# Shaping an antibody interface against the ribonuclease P protein

The target is the protein component of bacterial ribonuclease P, the enzyme that trims the 5′ ends of precursor tRNAs.

Target sequence: MDNDLYLKISSSTKQTFNHANKLIQKNLRVLYMDNGLSHSRIAIQISKKAVKLAVTRNRIRRTIRESFRSILTELPPYDMLVLITSKISSEKHEISDILMQEWILSIKSLQQYQS

The binder is an antibody Fv, with heavy and light chains each numbered sequentially.

Starting design: VH: EVQLQQSGAELVKPGASVKLSCTASGFTLTDYWMHWVKQRPEQGLEWIGRITVATGKTKYDPKFQGKATITADTSSNTAYLQLSSLTSEDTAVYYCARGNSLQYWGQGTTLTVSS VL: DIVLTQSQKFMSTSVGDRVSVTCKASQNIQNNLAWYQQKPGQSPKALIYSAVTRQSGVPDRFTGSGSGTDFTLTISNVQSEDLAEYFCQQSLSAIRTFGGGTKLEIK

Predicted structure:
């Protein structure tokens, strides 16, 4: 079950996404491409430069994954790579909320393309 | 093996309605999006609409709003295209296709509208 | 409406040649483009989706390239069975549109 929904991040996975479509926010990017399968899959890359604490990075991953599961039937089957890799200039206590808001905006944009 | 078997040729009078079928084998319709496409020699390929089979939600090109109704029957693994108030402009070959990028196509159904 | 223009309506080539079919979008569609082959009397067959991803079972000699507004389908080592019409299609919008097609003749 979980292996079917989550992509493993590797150099070969990143090379696949070189030609992907992009949804670009200030601090977050979503790369996506039609995978030709029956369901979407997701990978999330969060650098220490962007989010210092591992516990915070893991919470962001979990929340994005839960959001992704809730929308699976509303989107075409995409392979998705979420990149949070650049230094974030906002206050530390705001970073998690900013990233979640940017993720939600990205998903809304993607849903609007399909509506 | 993925196959989409479409119903046979139809000869109908103006003003009538017709319902074309597209039966899937080698996969379960509820796992995919199903599209319908119209082809005429002078107008090329025209996308009619799609159904998200899992949810029953449809989207149509505005040109076909009110003309076309797309449905699916999960128990028979069959998608349908109903065309109403037929005119000579509806004479065409109609294709069903599976997937967000229309990766698999049926063989087509020829519809002739003649008085 | 997102308009896809295939400026080459007809092309002629020979077996073994390399030929390129082009498709231009009226706006940035990133990589949301597919290519289809339709042989005479047959239904369309998907060749490429996501601009560059080859559909299963499609020979290596078919390659897709480009992004944004300018896209190319390249057929290397053209074979006699490649006699067909080639269409592009965009999937950026829920409302899909197709190019006008390019008929490839083999001499």
């Amino acid at each position: 079950m979980d292996n079917d929904l989550y992509l493993k991040i590797s150099s070969s996975t990143k090379q696949t996404f070189n030609h992907a479509n992009k949804l670009i926010q200030k601090n977050l990017r979503v790369l996506y491409m039609d995978n030709g399968l029956s369901h979407s899959r997701i990978a999330i890359q969060i650098s220490k430069k962007a989010v210092k604490l591992a516990v915070t990075r893991n919470r962001i991953r979990r929340t994005i994954r839960e959001s992704f599961r809730s929308i699976l039937t509303e989107l075409p089957p995409y392979d998705m790579l979420v990149l949070i890799t650049s230094k974030i200039s906002s206050e530390k206590h705001e970073i998690s909320d900013i990233l979640m808001q940017e993720w939600i905006l990205s998903i809304k944009s993607l849903q609007q393309y399909q509506s | 093996e993925v196959q989409l078997q479409q119903s046979g040729a139809e000869l109908v009078k103006p003003g009538a309605s017709v319902k074309l079928s597209c039966t899937a084998s080698g996969f379960t319709l509820t796992d995919y999006w199903m599209h319908w496409v119209k082809q005429r020699p002078e107008q090329g390929l025209e996308w009619i609409g799609r159904i998200t089979v899992a949810t029953g939600k449809t989207k149509y090109d505005p040109k076909f709003q009110g003309k076309a109704t797309i449905t699916a029957d999960t128990s028979s693994n069959t998608a349908y295209l109903q065309l109403s108030s037929l005119t000579s402009e509806d004479t065409a070959v109609y294709y069903c296709a599976r997937g967000n990028s229309l990766q698999y196509w049926g063989q087509g159904t020829t519809l002739t509208v003649s008085s | 409406d997102i308009v896809l223009t295939q400026s080459q309506k007809f092309m002629s080539t020979s077996v073994g040649d390399r030929v390129s079919v082009t498709c231009k979008a009226s706006q940035n569609i990133q990589n949301n483009l597919a290519w289809y082959q339709q042989k005479p009397g047959q239904s369309p067959k998907a060749l490429i989706y996501s601009a560059v991803t080859r559909q299963s079972g499609v020979p290596d000699r078919f390659t897709g390239s480009g992004s944004g507004t300018d896209f190319t389908l390249t057929i290397s080592n053209v074979q006699s069975e490649d006699l067909a019409e080639y269409f592009c299609q965009q999937s950026l919008s829920a409302i899909r549109t197709f190019g006008g097609g390019t008929k490839l003749e083999i001499k």

The site spans strands, loops and helical residues. Initially, the light chain meets target His19 to Lys22 and Tyr113, the heavy chain meets target Ser38, Leu75 and Pro76, and both reach target Asp34 and Gln114.

All structures and outcomes here come from computation, not measurement. Each mutant is compared with the reference, the best design so far.

## 1. Light Asn32→Gly and light Val52→Glu

Light Asn32 hydrogen-bonds to target Asn21, while light Val52 rests against target His19. According to the prediction, the mutant binds far worse, so the starting design remains the reference.

No reliable pose emerges. Glycine removes a hydrogen-bonding side chain and glutamate puts charge at a nonpolar contact; either could be responsible.

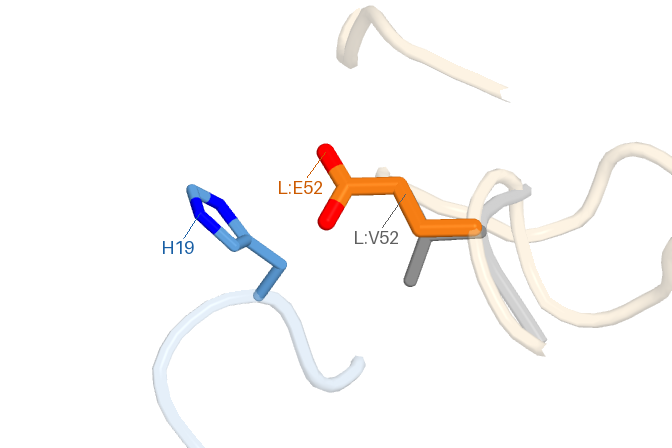
Light Val52→Glu beside target His19, with the old side chain gray, the new one orange and target residues blue. The close-ups each come from a single predicted structure, whose polar contacts are dashed; a bond that most other predictions lack is treated as absent in the text.

## 2. Heavy Trp33→Met

Heavy Trp33 lies against target Leu75, Pro76 and Gln114. The computed verdict on this replacement is roughly neutral for binding, and tryptophan stays.

Methionine keeps only the Pro76 contact, while heavy Arg50 gains a hydrogen bond to target Gln114. A flexible hydrophobic side chain apparently suffices, perhaps helped by that bond.

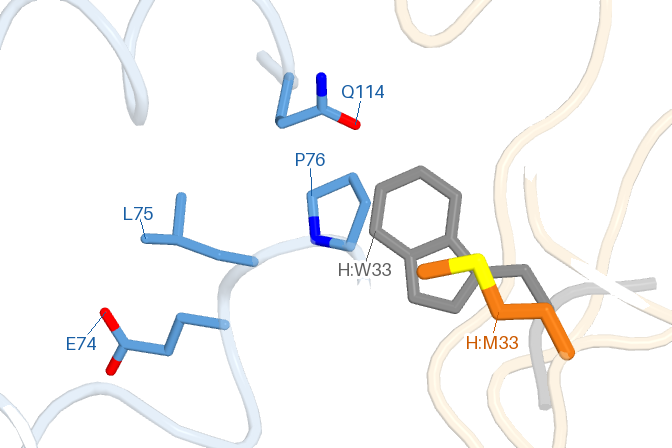
Heavy Trp33→Met with target Glu74, Leu75, Pro76 and Gln114.

## 3. Heavy Thr55→Met

Heavy Thr55 only grazes target Thr73. The replacement has little predicted effect on binding and is not kept.

Methionine reaches across target Thr73 and Glu74. Covering these polar residues probably buries too little hydrophobic surface to matter.

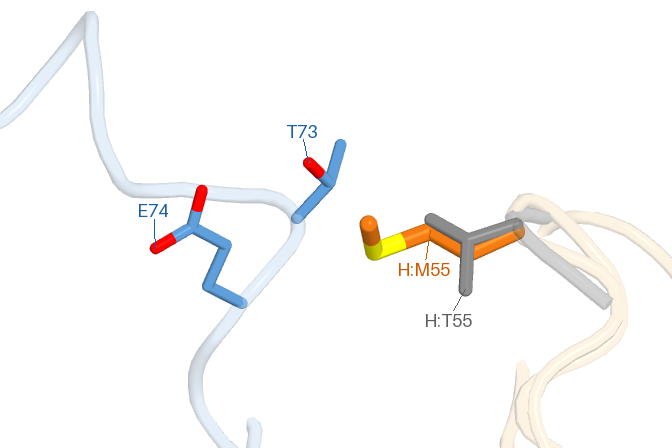
Heavy Thr55→Met near target Thr73 and Glu74.

## 4. Heavy Thr52→Asn

Heavy Thr52 makes only marginal contact with target Thr73. With asparagine in place, predicted binding rises, and this mutant becomes the reference.

Asn52 hydrogen-bonds to the backbone of Thr73, plausibly because its amide reaches farther than threonine's hydroxyl. Elsewhere, heavy Arg50 gains a hydrogen bond to target Gln114, and heavy Asn100 loses one to target Asp34.

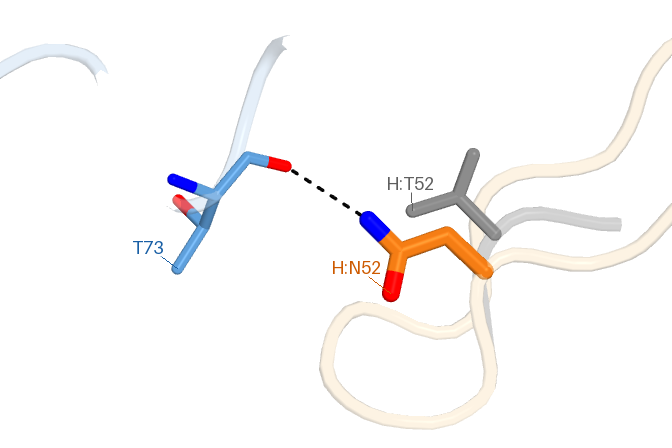
Heavy Thr52→Asn beside target Thr73.

## 5. Heavy Gln103→Glu and light Gln30→Gly

Heavy Gln103 hydrogen-bonds to target Asp34. Light Gln30 leans on target Asn21 and bonds to the backbone of target Lys22. Once both replacements are made, the modelled interaction is severely undermined, and the reference stands.

Glu103 merely brushes target Gly36, and Gly30 hardly reaches Asn21. Neighboring hydrogen bonds are both gained and lost. Repulsion between glutamate and Asp34 is a plausible cause, as is losing the light-chain contacts.

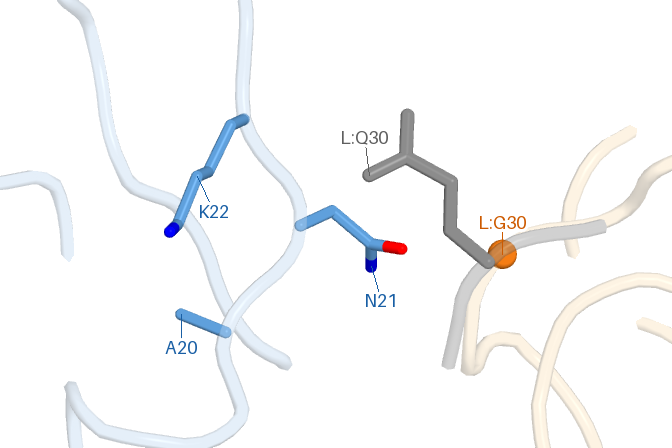
Light Gln30→Gly with target Ala20, Asn21 and Lys22.

## 6. Heavy Ser101→Arg and light Asn31→Ile

Heavy Ser101 hydrogen-bonds to target Asp34 through side chain and backbone. Light Asn31 bonds to the backbone of target His19 and Ala20, and through its own backbone to target Asn21. With both replacements introduced, predicted affinity rises, and both enter the reference.

Arg101 forms a salt bridge with Asp34, bonds to its backbone and contacts target Gly36. Ile31 covers His19 through Asn21 and retains the backbone bond to Asn21. At Asp34, heavy Asn100 regains its bond while heavy Gln103 and light Tyr49 lose their contacts. Charge pairing, added burial or both may explain the gain.

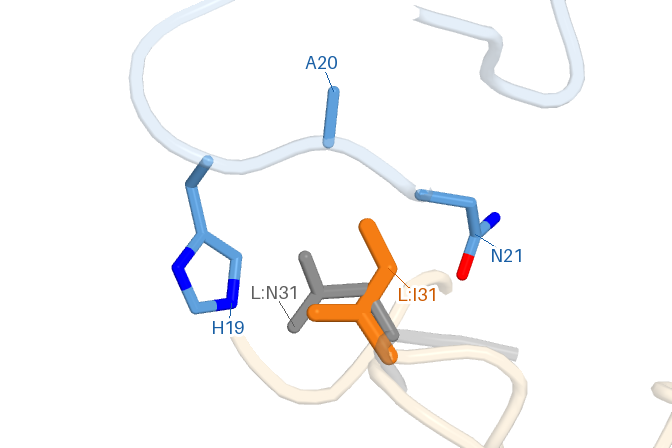
Light Asn31→Ile against target His19, Ala20 and Asn21.

## 7. Heavy Asn52→Thr and heavy Arg101→Val

Heavy Asn52 bonds to the backbone of target Thr73, and heavy Arg101 pairs with target Asp34. The mutant is predicted to bind worse than the reference and is set aside.

Thr52 scarcely reaches Thr73, and Val101 touches Asp34 without bonding. Undoing mutant 4 probably costs something, and valine offers the carboxylate no polar partner, but their shares cannot be separated.

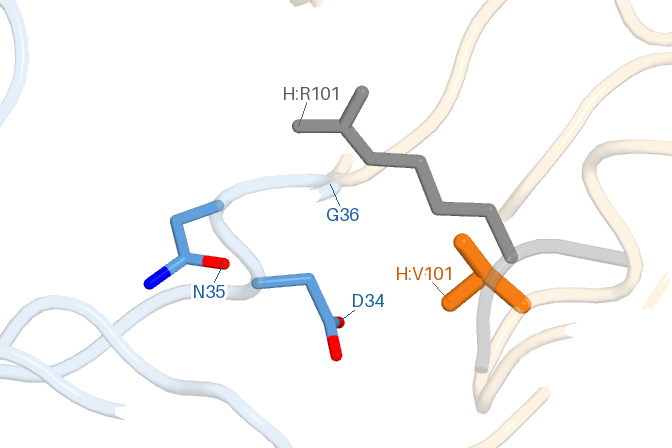
Heavy Arg101→Val with target Asp34, Asn35 and Gly36.

## 8. Heavy Asp31→Leu and heavy Arg50→Gln

Heavy Asp31 skims target Ser38, while heavy Arg50 hydrogen-bonds to target Gln114. The computed verdict is that the pair destabilizes binding, so neither is retained.

Leu31 stays peripheral, the shorter Gln50 loses the bond, and light Ile31 slips off target His19. Reduced reach at position 50 is a likely contributor, though it is not tested alone.

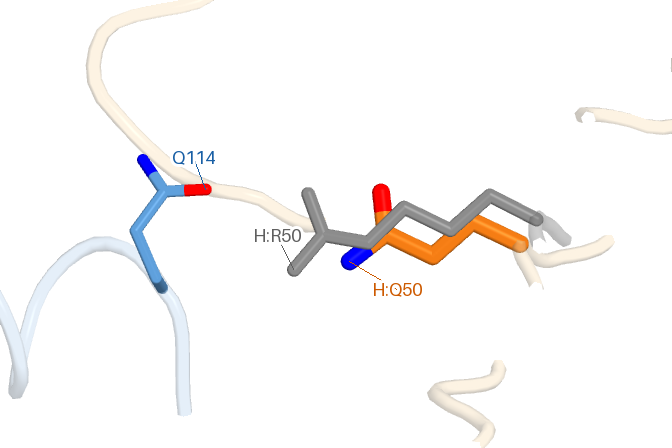
Heavy Arg50→Gln near target Gln114.

## 9. Heavy Asp31→Asn and light Leu92→Ala

Heavy Asp31 sits at the edge of target Ser38, and light Leu92 presses against target Tyr113. The predicted effect is unfavorable for binding, leaving the reference unchanged.

Heavy Asn31 remains marginal. Ala92 loses the Tyr113 contact, although its backbone and that of light Ser91 now bond to target Gln114. Heavy Arg50 and Arg101 each lose a hydrogen bond. Alanine may be too small to support the tyrosine ring.

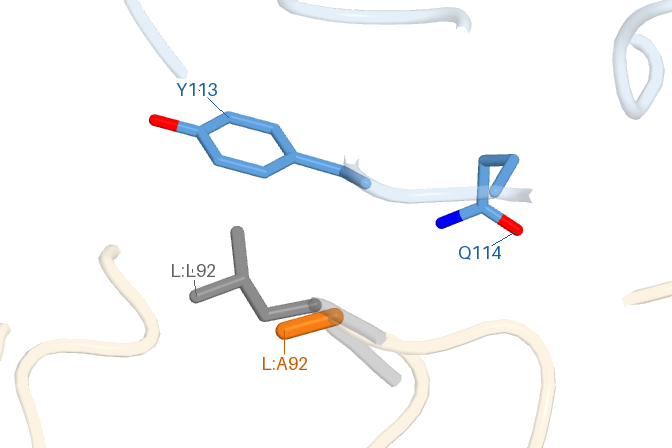
Light Leu92→Ala with target Tyr113 and Gln114.

## 10. Heavy Thr55→Ala

In the current reference, heavy Thr55 rests on target Thr73. With alanine in place, predicted binding stays about level, and threonine is kept.

Ala55 makes only slight contact. Since neither lengthening nor shortening this side chain matters much, it probably contributes little.

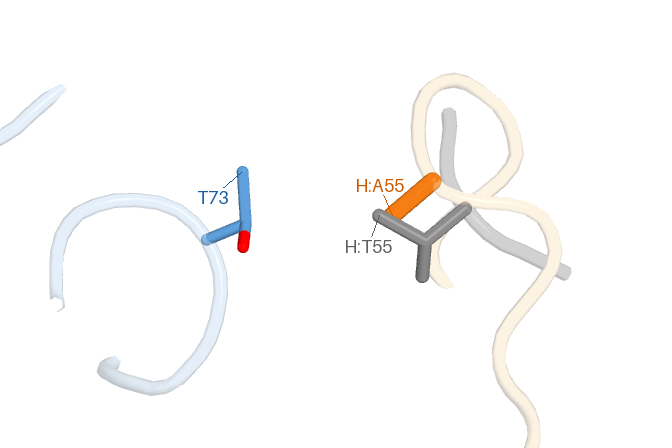
Heavy Thr55→Ala beside target Thr73.

## 11. Light Asn32→Val and light Leu92→Asp

Light Asn32 bonds to target Asn21, and light Leu92 contacts target Tyr113. Once these replacements are made, the predicted interaction is greatly weakened, and both are dropped.

The complex has no dependable pose. Valine's side chain cannot hydrogen-bond, and aspartate is a poor partner for an aromatic face, so either may contribute.

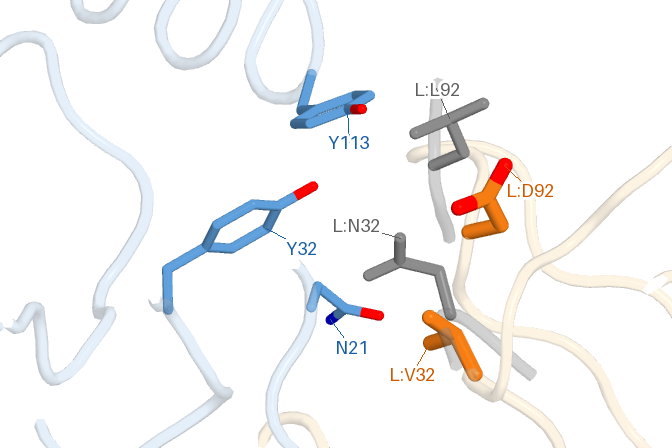
Light Leu92→Asp and light Asn32→Val with target Asn21, Tyr32 and Tyr113.

## 12. Heavy Asp31→Asn and light Ile31→Asn

Heavy Asp31 hardly contacts target Ser38, whereas light Ile31 covers target His19 through Asn21. With both asparagines introduced, predicted affinity falls sharply, and the reference holds.

No trustworthy pose results. Losing isoleucine's packing may contribute, but each asparagine has appeared in a design with a defined pose, so contacts do not explain the size of this drop.

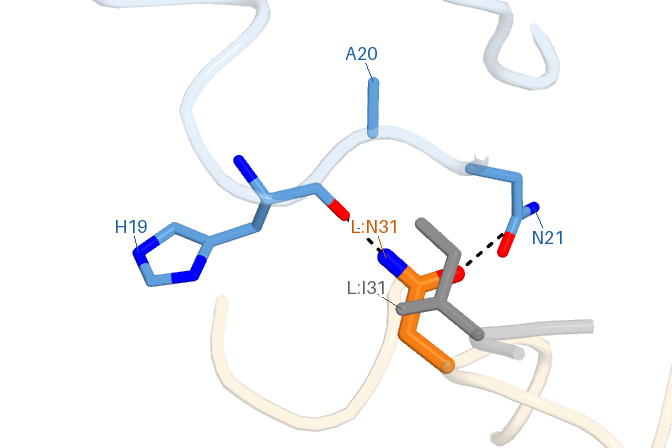
Light Ile31→Asn with target His19, Ala20 and Asn21.

## 13. Light Tyr49→Gln and light Ser93→Leu

Light Tyr49, a framework residue, now has no persistent target contact, and light Ser93 just brushes target Tyr113. According to the prediction, this mutant binds better, and it becomes the reference.

Gln49 also lacks a steady contact, while Leu93 settles against Tyr113. Added hydrophobic contact with the ring is the likelier explanation, although an indirect effect of Gln49 remains possible.

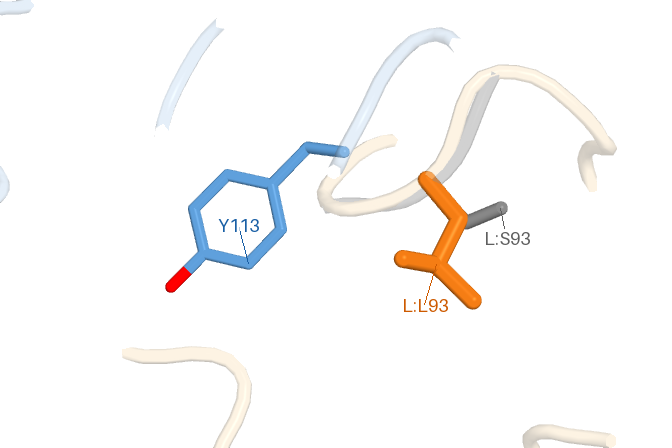
Light Ser93→Leu beside target Tyr113.

## 14. Heavy Arg101→Ser

Heavy Arg101 forms a salt bridge with target Asp34 and lies along target Asn35 and Gly36. The computed verdict is about neutral for binding, and arginine stays.

Serine hydrogen-bonds to Asp34 through side chain and backbone, and light Gln49 gains a bond to that residue's backbone. The salt bridge therefore seems dispensable here. This hints that light Ile31 drove the gain in mutant 6, though the background has since changed.

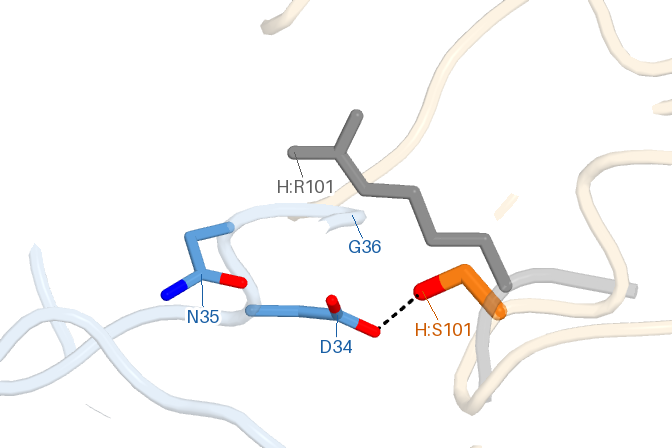
Heavy Arg101→Ser with target Asp34, Asn35 and Gly36.

## 15. Heavy Asp31→Gln and light Leu92→His

Heavy Asp31 grazes target Ser38, and light Leu92 lies against target Tyr113. The predicted effect on binding is essentially neutral, so the reference is unchanged.

Gln31 stays peripheral, while His92 maintains the Tyr113 contact. A ring can apparently supply the bulk that leucine provides.

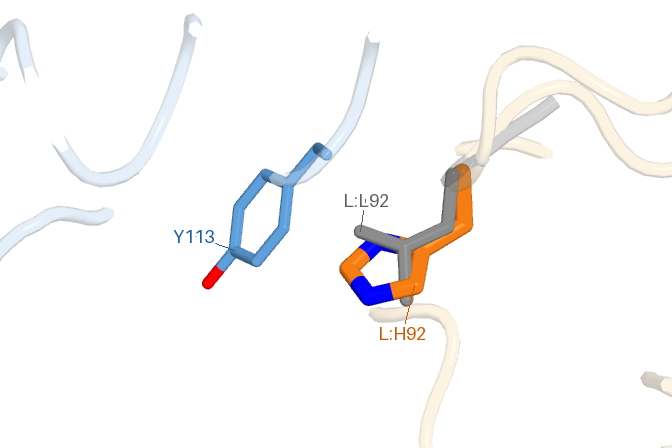
Light Leu92→His against target Tyr113.

## 16. Light Ile31→Phe

Light Ile31 covers target His19, Ala20 and Asn21, with a backbone bond to Asn21. With phenylalanine in place, modelled binding hardly changes, and isoleucine is retained.

Phe31 keeps the bond and contacts His19 and Ala20, but no longer packs against Asn21. Hydrophobic coverage seems more important than exact shape.

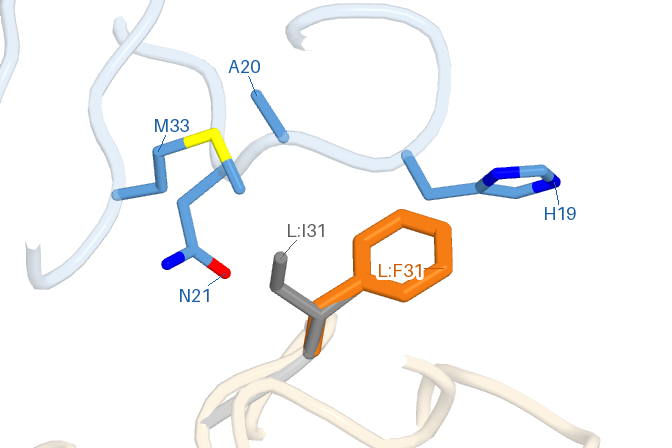
Light Ile31→Phe with target His19, Ala20, Asn21 and Met33.

## 17. Light Asn32→His and light Leu93→Met

Light Asn32 hydrogen-bonds to target Asn21, and light Leu93 contacts target Tyr113. Once both are replaced, the predicted interaction is much weaker, and the mutant is discarded.

No reliable pose is found. Methionine is a conservative replacement, so suspicion falls on histidine, which may not reproduce asparagine's bonding geometry. Every mutant lacking light Asn32 loses its pose, although each carries another replacement too.

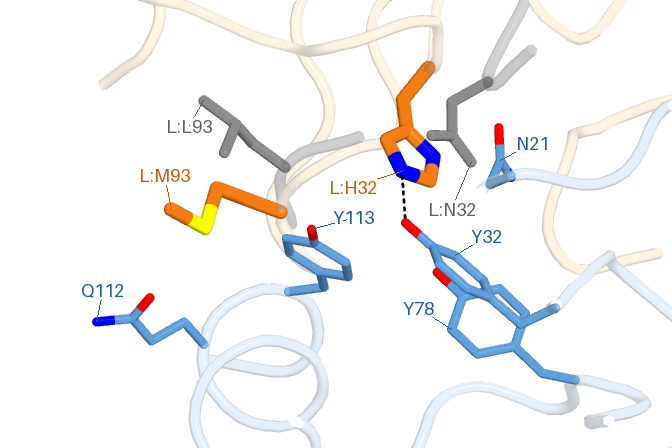
Light Asn32→His and light Leu93→Met with target Asn21, Tyr32, Tyr78, Gln112 and Tyr113.

## What this target wants from a binder

The best design is mutant 13, carrying heavy Thr52→Asn and Ser101→Arg with light Asn31→Ile, Tyr49→Gln and Ser93→Leu. It is predicted to bind far better than the start, with a confidently modelled interface.

Final design: VH: EVQLQQSGAELVKPGASVKLSCTASGFTLTDYWMHWVKQRPEQGLEWIGRINVATGKTKYDPKFQGKATITADTSSNTAYLQLSSLTSEDTAVYYCARGNRLQYWGQGTTLTVSS VL: DIVLTQSQKFMSTSVGDRVSVTCKASQNIQINLAWYQQKPGQSPKALIQSAVTRQSGVPDRFTGSGSGTDFTLTISNVQSEDLAEYFCQQSLLAIRTFGGGTKLEIK

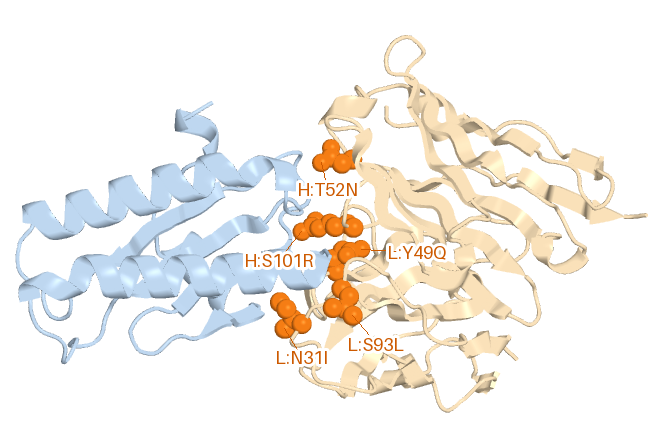
The final complex, with the target pale blue, the binder pale orange and side chains that differ from the start as orange spheres.

Around target His19 to Lys22, the predictions favor hydrophobic isoleucine or phenylalanine at light 31, flanked by hydrogen-bonding Gln30 and Asn32. At target Tyr113, they favor leucine or histidine at light 92 and leucine at light 93, beside the backbone bond from light Ala94.

On the heavy chain, they favor Asn52 for the backbone of target Thr73, the clearest gain from a single replacement. Target Asp34 suits hydrogen-bond donors: heavy Asn100, and arginine or serine at heavy 101. Heavy Arg50 supplies the reach to target Gln114, and tryptophan or methionine at heavy 33 covers target Pro76. Heavy 55 appears permissive.

The cautions are less certain, because they come from paired replacements. The predictions argue against replacing light Asn32, stripping the side chain from light 30, making light 92 small or acidic, shortening heavy Arg50, and placing acidic side chains at light 52 or near target Asp34.